# Minibinder substitutions against a phage tail tube protein

The target is a phage tail tube protein from Ruminococcus.

Target sequence: MTKKSYGRLILGGHDFQVKDCGMTKFYIFDNDEDIDEERDIITKTVSMEVSFEKGSFDNEEITPRLNINEFPTGKTTLSEMIGMEFEVSSIKEAFEREDTLYVFEHEPLVNYKWSIIGVEDNLVHVKISGTAITDGYSKPPKTAVFEGEFWLAH

Starting binder sequence: HELSPEEEEEYLERLRRKMSKVLIDILTKMRRNLSENTPESLKEVGKLIDEFIEKFNETKEIFEEGEKEYLIEEFEDLVEDHEEKLAQ

A model of the two together, with the target as the first chain:
């Protein structure tokens, strides 16, 4: 009945486990643009937030947190969304979208892409990869590549 | 026109997400100021603690238990850090 979210994030080679909690969730919402334009068919957007268990990064203990805001799908059901891929190629776009990975600070992602792999036992299976800012105070900012694979409650 | 139960639930879920981001932003500012650890930044943390409490109390009725637990745990960890730094 109550399936727990799980998965992992690898950030700069450091492993963090998904924390199953109320702030780890995949979201499916009605597309506000379709509603505002009074369209016959109201499609869905998708987004996610993922919290992680404490772990080590750069000799510090951190609790990373990922936030990916809404993407329009053009679809009305989750099953139709399987295989879809979403991408943000620039830090300017990520900043404007408020797509972030919290490492030591709430920083916009530099770039990323993610995809809906499937639905398994009422968990949405997603993969993501990209580049995150790990120290925004450095000149230039320090970054690290990340990869994630999550099974999220929705 | 009144919202259907389905429409009402989506509205509440969007509101929860919006308000949780506001609260998380306050927590992020607290963490930044705690890391700076100057008399001025620690005074700012005191103000941010008050802001978090006020905002959380205004909005806690919309959150589910798991969301409240996450937010409270994160907040209490930062308050503990603040108290330790003030004692130095």
């Amino acid at each position: 009945m109550t399936k727990k979210s799980y998965g992992r994030l690898i950030l700069g080679g450091h492993d963090f486990q998904v924390k199953d909690c109320g702030m780890t969730k995949f979201y499916i919402f009605d597309n506000d643009e379709d509603i505002d334009e009074e369209r016959d068919i109201i499609t869905k957007t998708v987004s996610m937030e993922v919290s992680f268990e404490k772990g080590s990064f750069d000799n510090e203990e951190i609790t990373p947190r990922l936030n990916i805001n809404e993407f329009p799908t053009g679809k009305t059901t989750l099953s139709e969304m399987i295989g879809m891929e979403f991408e943000v190629s620039s830090i300017k776009e990520a900043f404007e979208r408020e797509d972030t990975l919290y490492v030591f600070e709430h920083e916009p992602l530099v770039n990323y892409k993610w995809s809906i792999i499937g639905v398994e036992d009422n968990l949405v299976h997603v993969k993501i990869s990209g580049t995150a800012i790990t120290d925004g105070y450095s000149k230039p900012p320090k970054t690290a590549v990340f990869e994630g694979e999550f099974w999220l409650a929705h | 026109h009144e919202l259907s139960p389905e429409e009402e639930e989506e509205y509440l879920e969007r509101l929860r997400r919006k308000m949780s981001k506001v609260l998380i932003d306050i927590l992020t500012k607290m963490r930044r100021n705690l890391s700076e650890n100057t008399p001025e930044s620690l005074k700012e943390v005191g103000k941010l603690i008050d802001e978090f409490i006020e905002k959380f109390n205004e909005t806690k009725e919309i959150f589910e238990e798991g969301e409240k637990e996450y937010l409270i745990e994160e907040f209490e960890d930062l308050v503990e850090d603040h108290e330790e730094k003030l004692a130095q």

All structures and binding effects here are computed predictions, not measurements.

## Contacts along binder helices 1 and 3

How does K to L at position 21 alter recognition, given that binder K21 hydrogen-bonds to target N69? Predicted recognition worsens, so the starting binder remains the parent, the best design so far. The variant has no reliable placement on the target. Leucine's side chain cannot form a hydrogen bond, which may explain the loss.

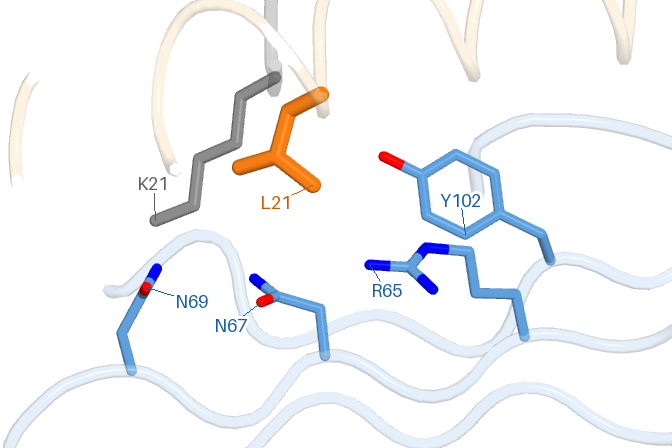
K to L at position 21, with the old side chain in gray, the new one in orange, and target R65, N67, N69 and Y102 in blue. These views use one predicted model apiece and draw its polar contacts as dashes; only those that persist from model to model count as bonds in the text.

Binder R32 rests against target E105 and Y137. Is R to E at position 32 worth pursuing? No, it is predicted to bind worse, and its bound arrangement is uncertain. Reversing the charge probably sets up repulsion with target E105.

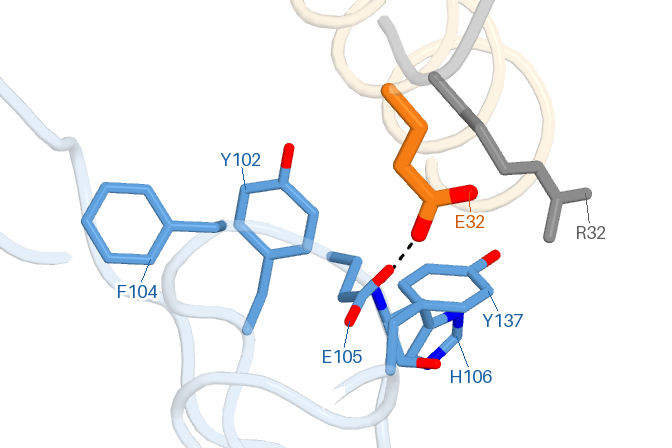
R to E at position 32, near target F104, E105 and Y137.

On helix 3, binder Y70 lies against target C21, M23 and S51. In which direction does Y to S at position 70 push binding? Downward, by prediction, with no dependable picture of the new contacts. Serine is likely too small to cover the sulfur-containing side chains that the aromatic ring reaches.

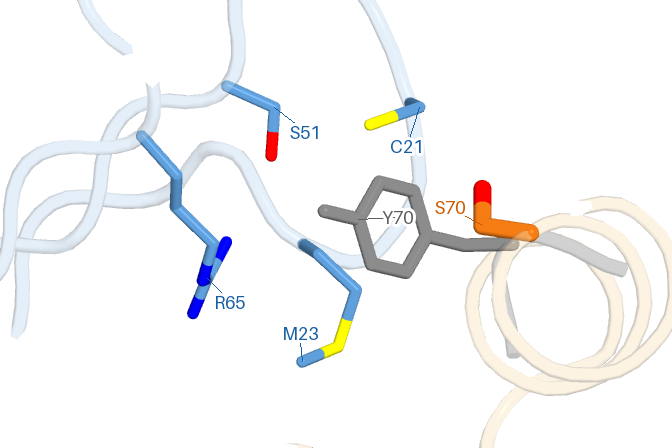
Y to S at position 70, overlaid on the parent's pose, with target C21, M23, S51 and R65.

Binder S20 also touches target M23. Does S to I at position 20 gain or lose affinity? The design loses predicted affinity and finds no convincing fit. A hydrophobic residue can suit a neighbouring methionine, but branched isoleucine may need more room than this spot offers.

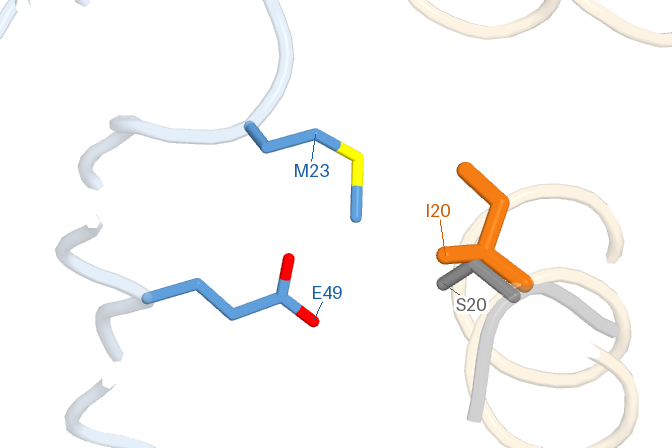
S to I at position 20, beside target M23 and E49.

## Around target N67 and N69

Binder R17 leans on target Y27 and hydrogen-bonds to target S47, N67 and the backbone of M48 and I68. What does R to M at position 17 do to the interaction? It loosens the modelled interaction, leaving the binder's position unresolved. Methionine keeps a long side chain, but presumably cannot replace the hydrogen bonds of arginine's guanidinium group.

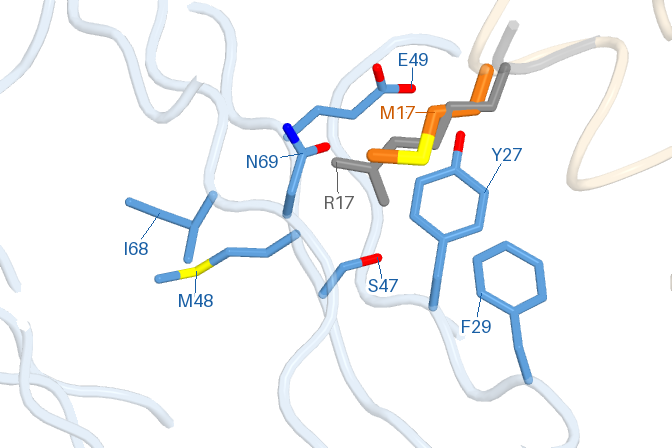
R to M at position 17, among target Y27, S47, M48 and I68.

Is R to D at position 17, in that same hydrogen-bond network, a help, a hindrance or neither? A predicted hindrance, again without a trustworthy bound structure. Aspartate is short and accepts hydrogen bonds where arginine donates them, so it probably lacks both the reach and the chemistry.

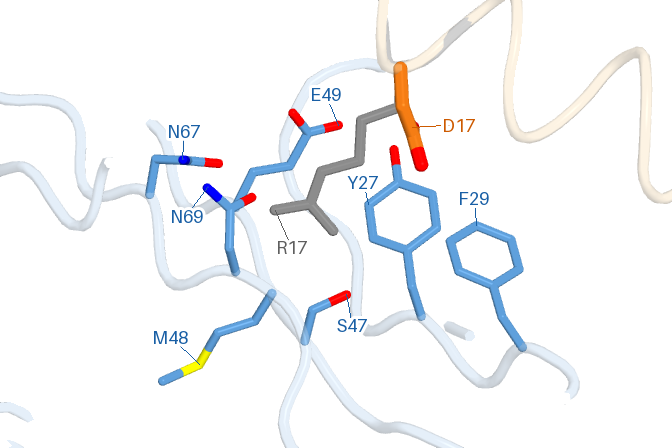
R to D at position 17, superimposed on the parent's pose, with target Y27, S47, M48 and N67.

How does recognition respond to K to F at position 21, which replaces the lysine bonded to target N69 with an aromatic residue? Computed recognition worsens, and the ring's contacts cannot be assigned reliably. Like leucine, phenylalanine has no polar tip, which may be what this site needs.

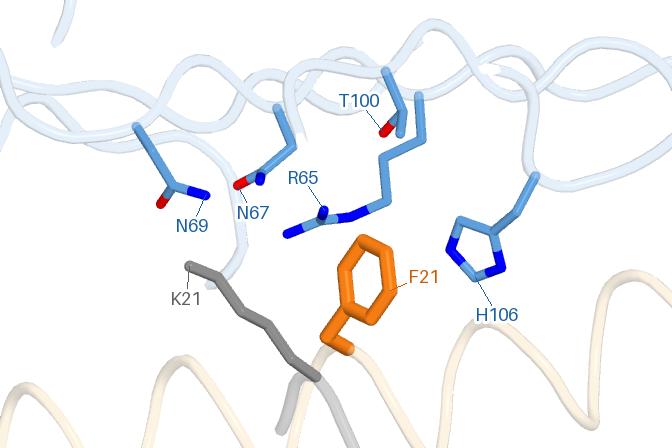
K to F at position 21, near target R65, N67, N69 and H106.

Is K to Y at position 21 worth pursuing, with a hydroxyl-bearing ring in place of the lysine that reaches target N69? No, it is expected to bind worse, and how it would sit is unclear. A hydroxyl alone does not seem sufficient. Together, the substitutions at this position suggest a need for lysine's flexibility, its positive charge or both.

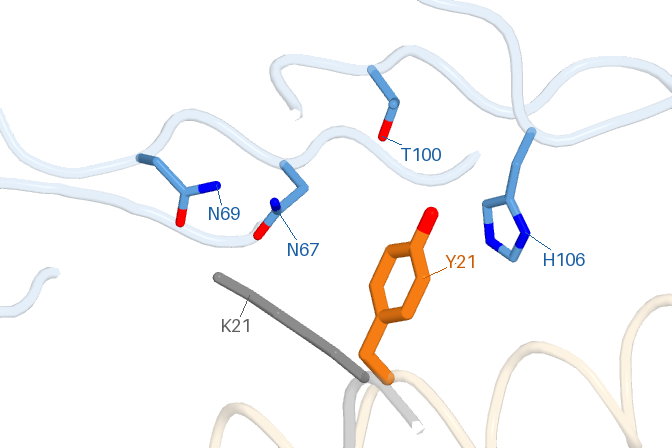
K to Y at position 21, near target N67, N69, T100 and H106.

## The patches at target M23 and D32

The parent is still the starting binder, whose E67 touches target G22 and M23. Which way does E to Q at position 67 move binding? Sharply upward in the prediction, and this design becomes the parent. Binder Q67 touches only target M23, so added contacts do not explain the gain. A neutral amide may be easier than a charged carboxylate to shield from water against this nonpolar patch.

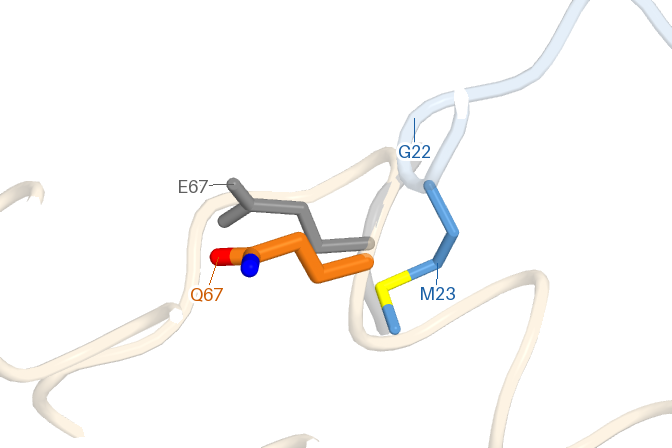
E to Q at position 67, beside target G22 and M23.

Binder R14 lies on target F29, hydrogen-bonds to the backbone of target D30, and forms salt bridges with target D32 and E70. Does R to E at position 14 gain or lose affinity? It loses a great deal of predicted affinity, and the parent stays. No credible bound arrangement emerges, probably because glutamate turns attraction to this acidic cluster into repulsion.

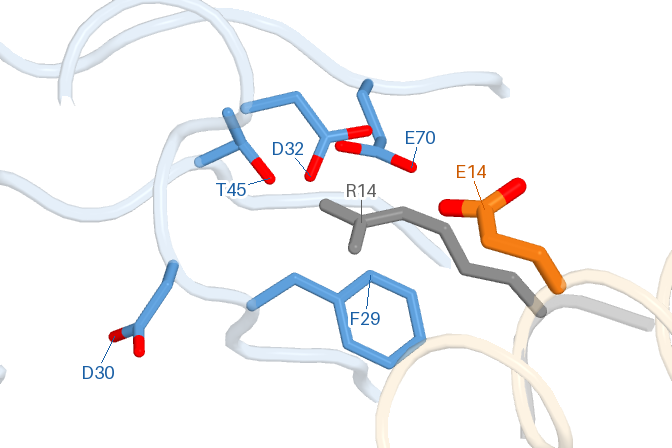
R to E at position 14, placed on the parent's pose, with target F29, D30, D32 and E70.

## Around target E60 and E61

Binder S35 only grazes target E60. What does S to N at position 35 do to the interaction? It tightens the computed interaction, and N35 joins Q67 in the parent. The asparagine settles against target E60 and hydrogen-bonds to the backbone of target E61, plausibly thanks to its longer reach. Nearby, binder R31 gains a salt bridge with target E61 and a hydrogen bond to target T63, which may also contribute.

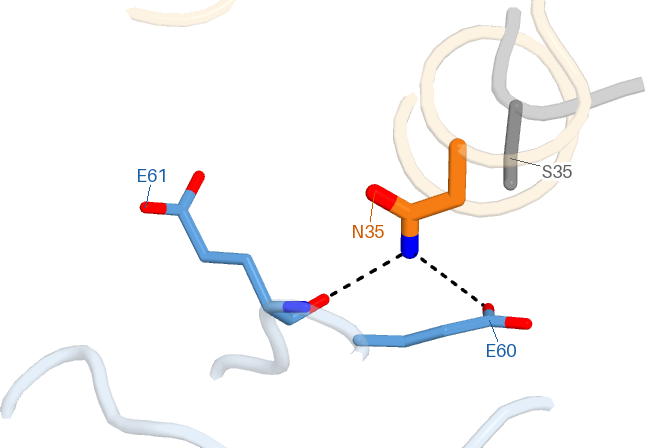
S to N at position 35, beside target E60 and E61.

Along with those new bonds, binder R31 now presses against target E61 and I62. What is the verdict on R to Q at position 31: help, hindrance or neither? A large help to predicted binding, so Q31 is carried forward too. Glutamine keeps contact with target E61 but gives up both the salt bridge and the hydrogen bond. The contacts do not account for the gain, a reminder that a salt bridge in a model need not mark the best residue for a site.

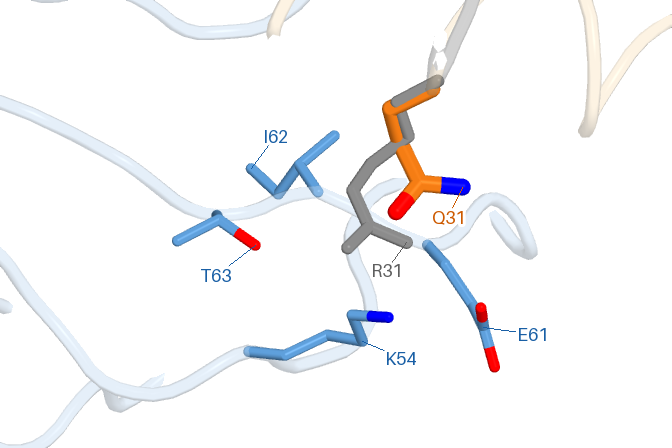
R to Q at position 31, with target K54, E61, I62 and T63.

Binder D77 makes no lasting contact with the target. How does D to W at position 77 change recognition? Modelled recognition becomes much worse, and the parent keeps D77. The tryptophan meets target K54 and binder E13 picks up target Y27, but binder Q31 loses its contact with target E61, and binder N35 its hydrogen bond to that residue's backbone. Binder D81 also leaves the vicinity of target E61. The bulky ring may be prying this part of the interface apart.

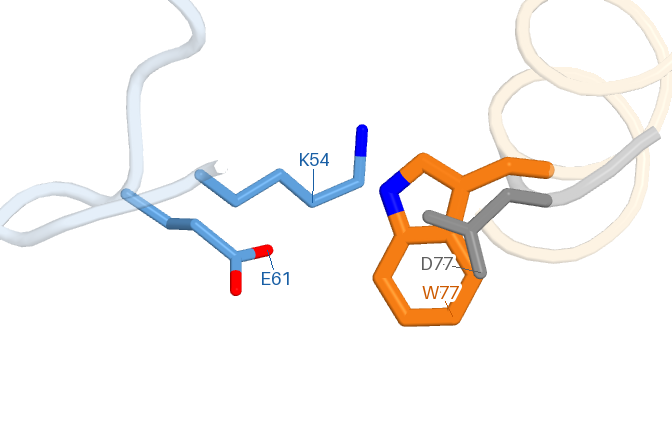
D to W at position 77, near target K54 and E61.

## Along binder helix 1

Binder R17 still touches target Y27 and bonds to target S47, N67 and the backbone of M48 and I68. Is the polar substitution R to Q at position 17 worth pursuing? No, it is predicted to bind far worse. Glutamine retains target Y27 and S47 but misses the other partners. Elsewhere, binder D25 loses its hydrogen bonds to target Y102 and H106, while binder E64 gains a salt bridge with target K25. As with methionine and aspartate, the likely shortfall is the lack of a long side chain that donates hydrogen bonds in several directions.

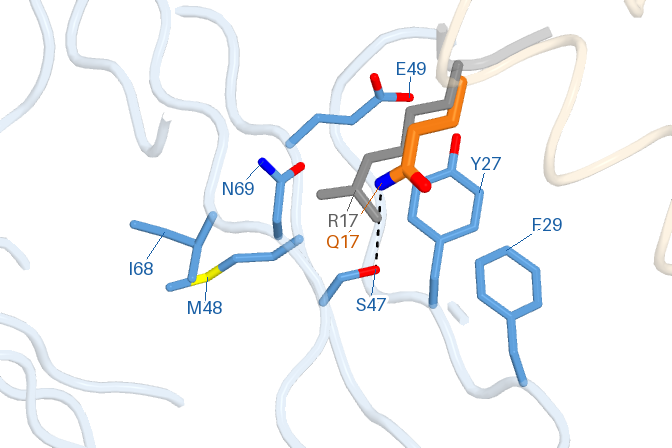
R to Q at position 17, among target Y27, S47, M48 and I68.

Binder E13 forms a salt bridge with target K25 and touches target F29. In which direction does E to W at position 13 push binding? Nowhere much: predicted binding stays about the same, and the parent keeps E13. Tryptophan spreads across target K25, Y27 and F29, and this extra packing may roughly repay the lost salt bridge.

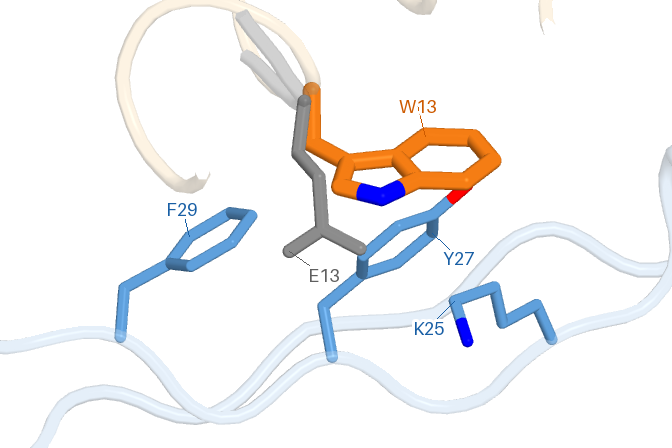
E to W at position 13, with target K25, Y27 and F29.

Binder D25 sits against target Y102 and H106 and hydrogen-bonds to both. Does D to E at position 25 gain or lose affinity? It loses computed affinity and is not kept. Glutamate still touches target H106 but makes neither hydrogen bond, while binder E13 gains contact with target Y27. Since the charge is unchanged, the added length probably carries the carboxylate out of bonding position.

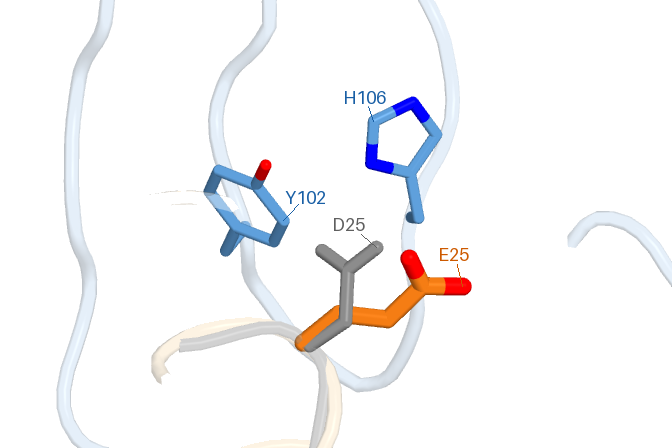
D to E at position 25, beside target Y102 and H106.

## The whole interface

The best design combines E to Q at position 67, S to N at position 35 and R to Q at position 31. It is predicted to bind far better than the starting binder, and its interface is modelled with confidence.

Final binder sequence: HELSPEEEEEYLERLRRKMSKVLIDILTKMQRNLNENTPESLKEVGKLIDEFIEKFNETKEIFEEGQKEYLIEEFEDLVEDHEEKLAQ

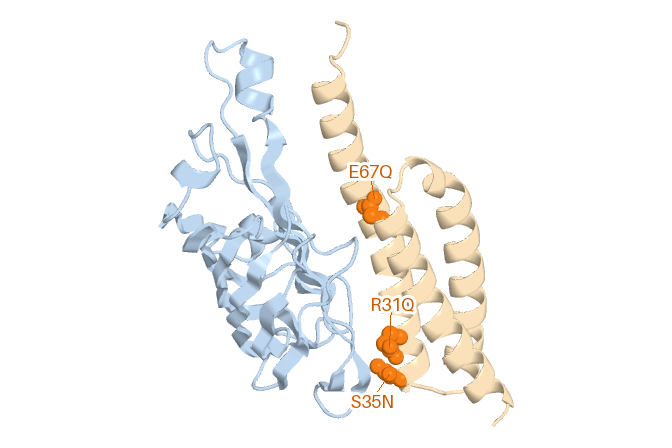
The final complex, with the target in pale blue, the binder in pale orange, and side chains that differ from the start as orange spheres.

On binder helix 1, the predictions favor long, positively charged side chains at specific sites: R14 for target D32 and E70, R17 for the network around target S47 and N67, K21 for target N69, and R32 for target E105. They favor short side chains at binder S20, beside target M23, and binder D25, which bonds to target Y102 and H106. Neutral amides are preferred at binder Q31 and N35, facing target E60 and E61. Binder position 13 accepts glutamate or tryptophan about equally.

On binder helix 3, the predictions favor neutral Q67 and aromatic Y70 against target M23. Binder E73 and E74 add modelled salt bridges to target K19, though no substitution tests their worth.

In the binder, the predictions argue against acids at positions 14 and 32, trading away R17's hydrogen bonds, leucine or aromatic rings at 21, shrinking Y70 to serine, and extra bulk at 20, 25 or 77.